Scientist: The surface this nanobody covers is a mostly helical patch on acylphosphatase from Microbacterium hominis, where aspartates and arginines sit beside small hydrophobic residues.

Target: MMRVHLVARGGVQGVGYRFTMEAVAARVGATGWVRNRPDGSVEAEVEGSDAAVADVVDWARRGPRGGWVDDVQVEQIAPEGSGVFEIRRDG

Starting nanobody: QVQLQESGGGSVQAGGSLKLSCAASGRTSGIYRMGWFRQAPGQDREFVATIDSYGLTFYADSVKGRFTISRDNAKNTGYLQMNSLKPEDTAVYYCAAQLGPGGISPGAFDYWGQGTQVTVSS

Numbering runs sequentially along each chain, without an antibody scheme. How should I read the outcomes?

Colleague: Every structure and every effect on binding is computed from a model's assessment of the interface, not measured. Each step is compared with the working design, the best nanobody so far.

Scientist: The first step is G100->S/G103->N, in the binder's CDR3. G100 has no steady target contact, and G103 makes a backbone hydrogen bond to target D58. Is this a gain-of-affinity pair?

Colleague: No, predicted affinity drops sharply, and the nanobody cannot be placed reliably. The loop may need glycine's flexibility or small size, though either substitution could be responsible.

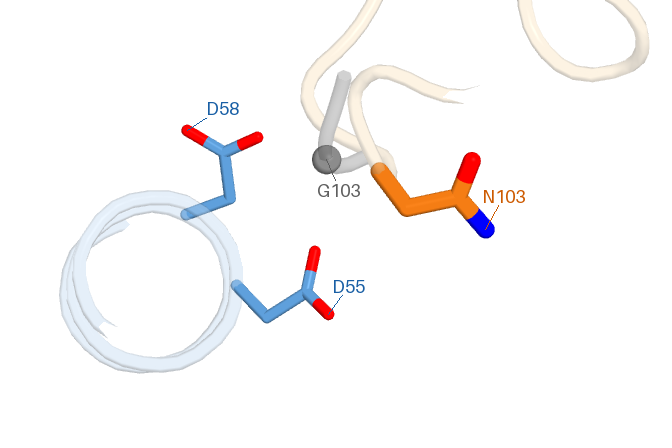
G103->N near target D55 and D58, with the old side chain gray, the new one orange and target residues blue. Dashes in these pictures mark polar contacts in a single prediction; some don't hold up in repeat predictions, and the text doesn't count them.

Scientist: Take Y59->K/G102->Y. Y59 in CDR2 and G102 in CDR3 make backbone hydrogen bonds to target D50 and D58, respectively. Gain, loss or neutral?

Colleague: A predicted gain, and both enter the working design. The backbone bonds persist and Y102 now rests against target R62, although binder D52 loses its salt bridge to target R61. The ring's added contact may help, as may a positive charge near target D50, but their shares cannot be separated.

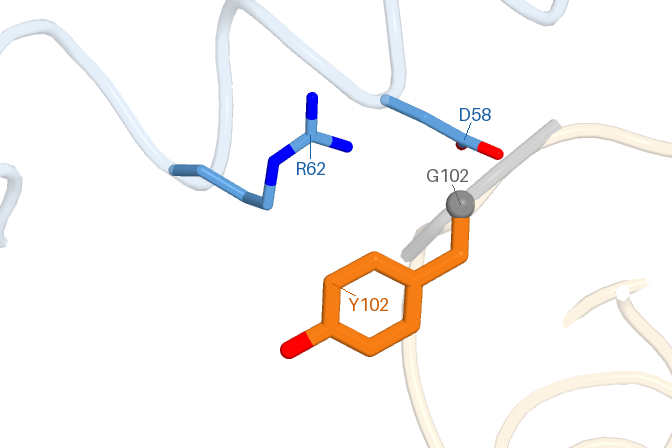
G102->Y beside target D58 and R62.

Scientist: In CDR3, P101 lies against target D58 and R61 and makes a backbone hydrogen bond to R62, while I104 covers target A51 and A54. Is binding worse or better with P101->H/I104->N?

Colleague: Much worse in the prediction, with no dependable binding geometry. Polar asparagine is plausibly a poor partner for two alanines, but the histidine may also contribute.

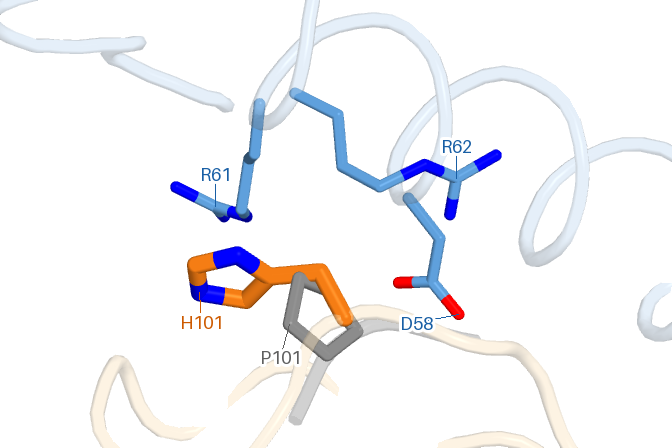
P101->H beside target D58, R61 and R62.

Scientist: F58 in CDR2 nestles against target M2, D50, V53 and A54. Does F58->R help or hurt?

Colleague: It is predicted to hurt badly, and no convincing complex emerges. Although target D50 offers an opposite charge, the rest of this patch is nonpolar and probably suits a phenyl ring far better than a partly buried charge.

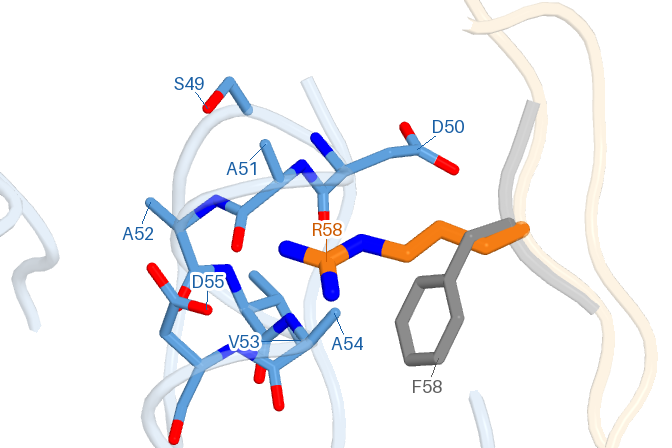
F58->R laid onto the earlier design's pose, beside target residues S49 through D55.

Scientist: Characterise F58->I/Y102->R. F58 occupies that same patch, and Y102 touches target R62 while making a backbone hydrogen bond to D58.

Colleague: Strongly unfavourable: modelled binding suffers. I58 still meets target M2, D50 and A54 but misses V53, and R102 only grazes target D55 and D58. Binder K59 and K64 lose their bonds to target D50, and P101 leaves target R61. Binder D52 regains its salt bridge and I104 reaches target D50, evidently without compensating. Either substitution could be disturbing the fit.

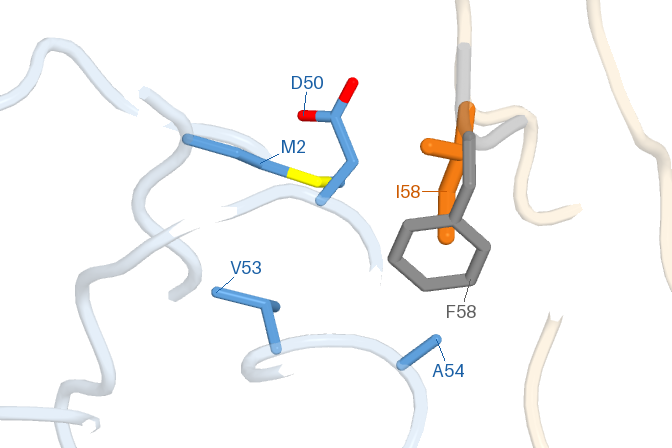
F58->I beside target M2, D50, V53 and A54.

Scientist: Is P101->E a gain-of-affinity substitution? The proline contacts target D58 and R61, with its backbone bond to R62.

Colleague: No, it greatly reduces predicted affinity. E101 keeps the backbone bond and the contact with target D58, but loses R61. Binder Y32 gains contact with target D58, and binder D52 recovers its salt bridge. I suspect that placing a carboxylate against an aspartate outweighs those gains.

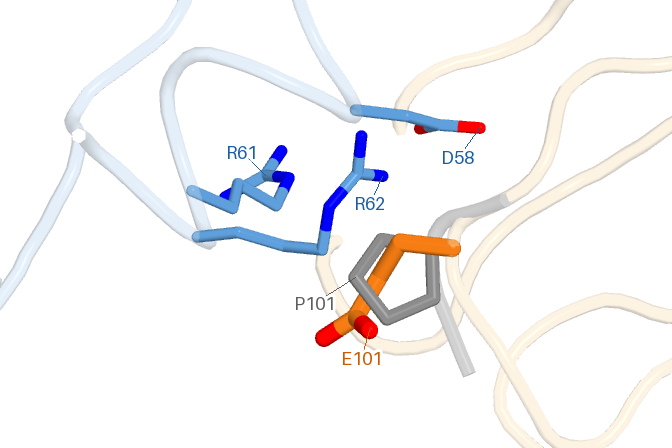
P101->E beside target D58, R61 and R62.

Scientist: P101->Y replaces the same proline, next to target D58, R61 and R62. Would you label it gain, loss or neutral?

Colleague: Gain, by the prediction, so Y101 joins the working design. It preserves proline's contacts and also presses against target R62. Binder Y32 adds contact with target D58, and I104 with target D50. A broad, uncharged ring probably suits these arginines, whose long chains and flat ends offer surfaces to lie against.

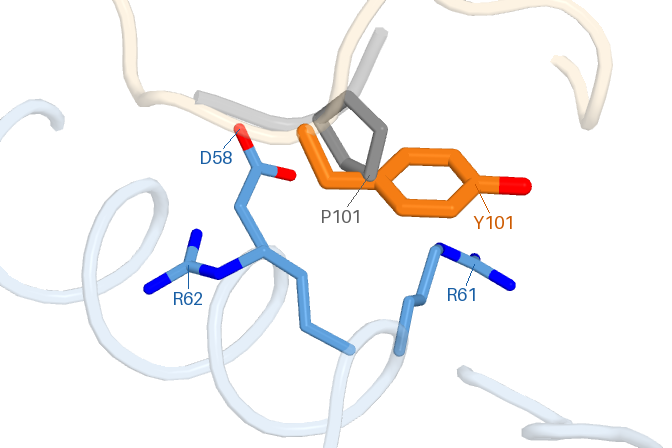
P101->Y beside target D58, R61 and R62.

Scientist: Y32 in CDR1 leans on target D58 and R61 and hydrogen-bonds to both. Is binding worse or better with Y32->L?

Colleague: Far worse, as modelled. L32 makes no lasting target contact, and binder Y101 no longer lies against target R62. Leucine has less reach and no hydroxyl, which likely explains the loss.

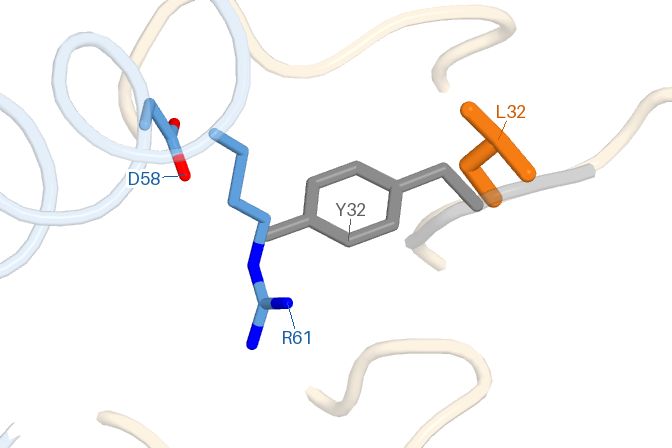
Y32->L beside target D58 and R61.

Scientist: Does Y32->R help or hurt? It swaps the tyrosine bonded to target D58 and R61 for a long hydrogen-bond donor.

Colleague: It hurts predicted binding severely. R32 also fails to engage the target steadily, and Y101 again loses its packing against target R62. Attraction to target D58 may be offset by repulsion from R61, whereas tyrosine can partner both.

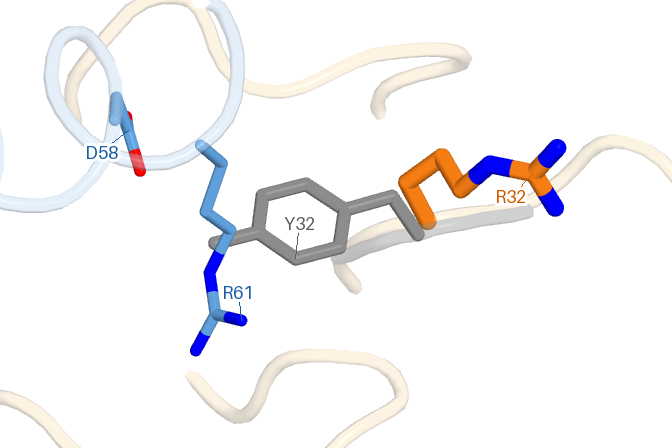
Y32->R beside target D58 and R61.

Scientist: Binder D52 in CDR2 now just brushes target R61, while Y101 spans target D58, R61 and R62. How would you characterise D52->T/Y101->R?

Colleague: Very unfavourable for computed binding, with no trustworthy arrangement of the complex. Removing an acid and adding a base near two target arginines could cause repulsion, though neither substitution is isolated here.

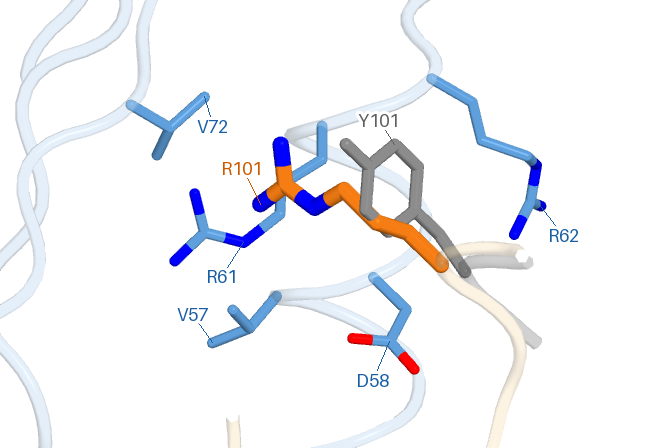
Y101->R laid onto the earlier design's pose, beside target V57, D58, R61, R62 and V72.

Scientist: F109 in CDR3 has no consistent contact with the target. Does F109->M raise affinity?

Colleague: Yes, predicted affinity improves, and the working design takes on M109. It makes no steady target contact either, and binder I104 loses touch with target D50, so the contacts do not explain the gain.

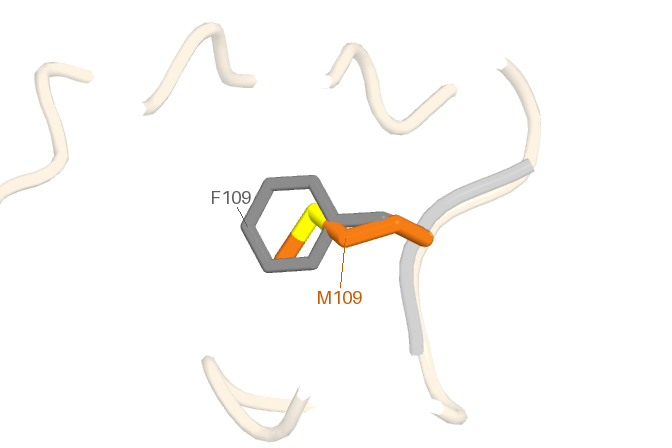
F109->M, with no target residue close enough to be drawn.

Scientist: Label Y32->G/F58->Y as gain, loss or neutral. Y32 bonds to target D58 and R61, and F58 covers target M2, D50, V53 and A54.

Colleague: A predicted loss. Y58 retains phenylalanine's contacts, but G32 holds nothing steadily and Y101 stops resting on target R62. Binder L56 does gain contact with target V74, and I104 with target D50. Given the other substitutions at position 32, removing that tyrosine is the likelier cause, though F58->Y alone remains unknown.

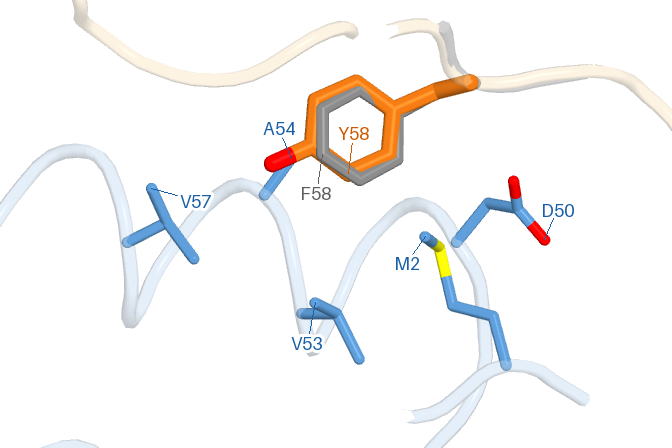
F58->Y beside target M2, D50, V53, A54 and V57.

Scientist: Y101 lies across target D58, R61 and R62, with a backbone bond to the last. Is binding worse or better with Y101->D?

Colleague: It is expected to be much worse, and the nanobody's placement becomes uncertain. As with glutamate, an acid here may repel target D58, and aspartate also gives up the ring's surface.

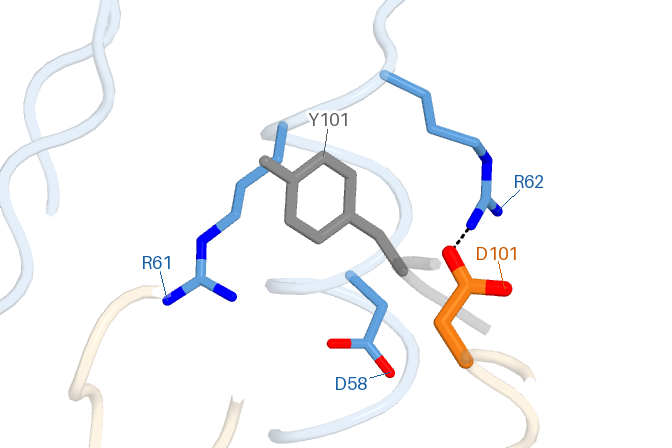
Y101->D beside target D58, R61 and R62.

Scientist: In CDR3, Q98 only skims target D58, and L99 has no stable target contact. Does Q98->K/L99->R help or hurt?

Colleague: It hurts greatly in the model, leaving no reliable complex to inspect. The sparse original contacts do not explain that. Adjacent positive charges might distort the loop, but that is conjecture.

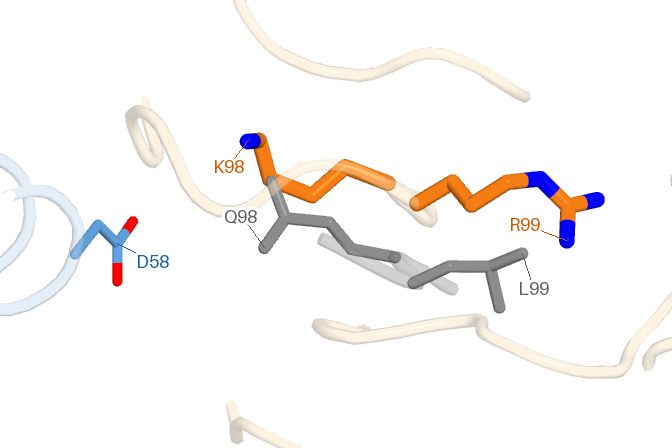
Q98->K/L99->R near target D58.

Scientist: Characterise Y102->Q. The tyrosine sits against target R62 and has a backbone hydrogen bond to D58.

Colleague: Neutral: predicted binding is about unaltered, so Y102 stays. Q102 keeps the backbone bond but loses target R62, while binder L56 picks up target V74. The ring seems dispensable here, which cautions against crediting it alone for the earlier paired gain.

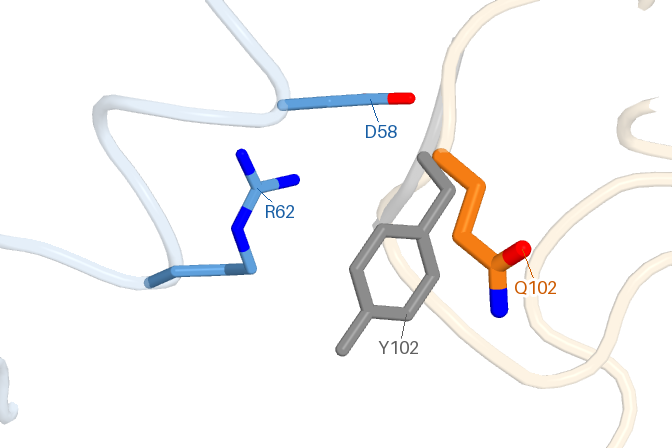
Y102->Q beside target D58 and R62.

Scientist: K59 in CDR2 makes a backbone hydrogen bond to target D50. Is K59->R a gain-of-affinity substitution?

Colleague: No, computed affinity is essentially unchanged, and K59 stays. R59 makes the same bond, as one might expect when the contact uses the backbone and the charge is conserved.

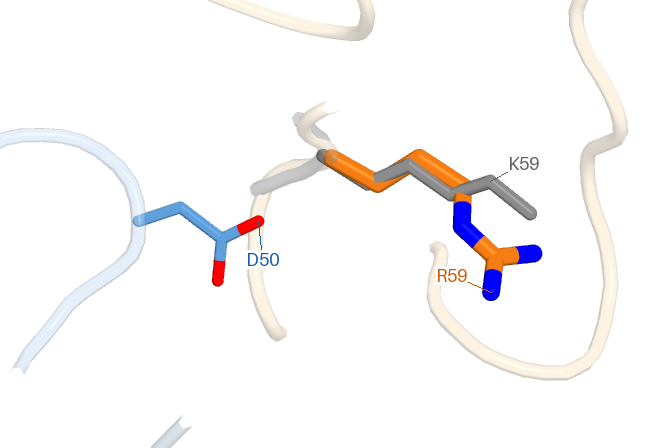
K59->R beside target D50.

Scientist: Which design comes out best overall?

Colleague: The one carrying Y59->K/P101->Y/G102->Y/F109->M. It is predicted to bind far better than the start, with a confidently modelled interface.

Final nanobody: QVQLQESGGGSVQAGGSLKLSCAASGRTSGIYRMGWFRQAPGQDREFVATIDSYGLTFKADSVKGRFTISRDNAKNTGYLQMNSLKPEDTAVYYCAAQLGYYGISPGAMDYWGQGTQVTVSS

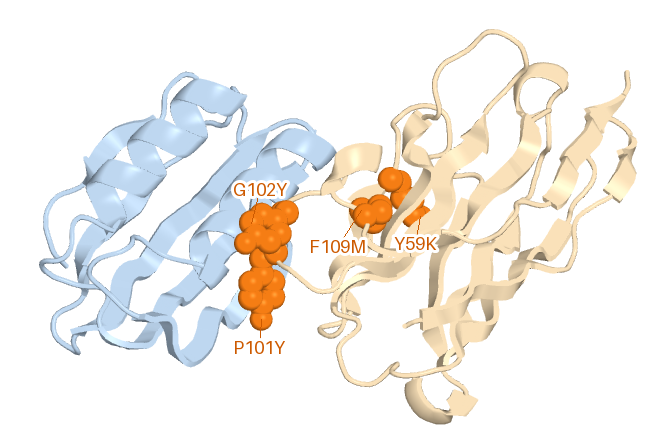
The whole final complex, with the target pale blue, the binder pale orange and side chains that differ from the start as orange spheres.

Scientist: So what does this target want from a binder?

Colleague: The predictions favour aromatic side chains at three binder positions: tyrosine at 32 to bond with target D58 and R61, tyrosine at 101 to lie across those and R62, and phenylalanine at 58 over target M2, D50, V53 and A54. Hydrophobic I104 covers target A51 and A54, though it is never changed alone.

Polar contacts complete the modelled interface. Binder R33 and K64 form salt bridges to target D58 and D50, respectively, and backbone bonds link binder 59 to target D50, and binder 102 and 103 to target D58. Position 59 accepts lysine or arginine, and 102 tyrosine or glutamine. Methionine is favoured over phenylalanine at 109, for no evident interface reason.

The predictions argue against acids at 101, replacing Y32, arginine at 58, and changing glycines 100 and 103 together. On this surface of mixed charges, a nearby opposite charge is a poor reason to trade a well-seated ring for a charged side chain.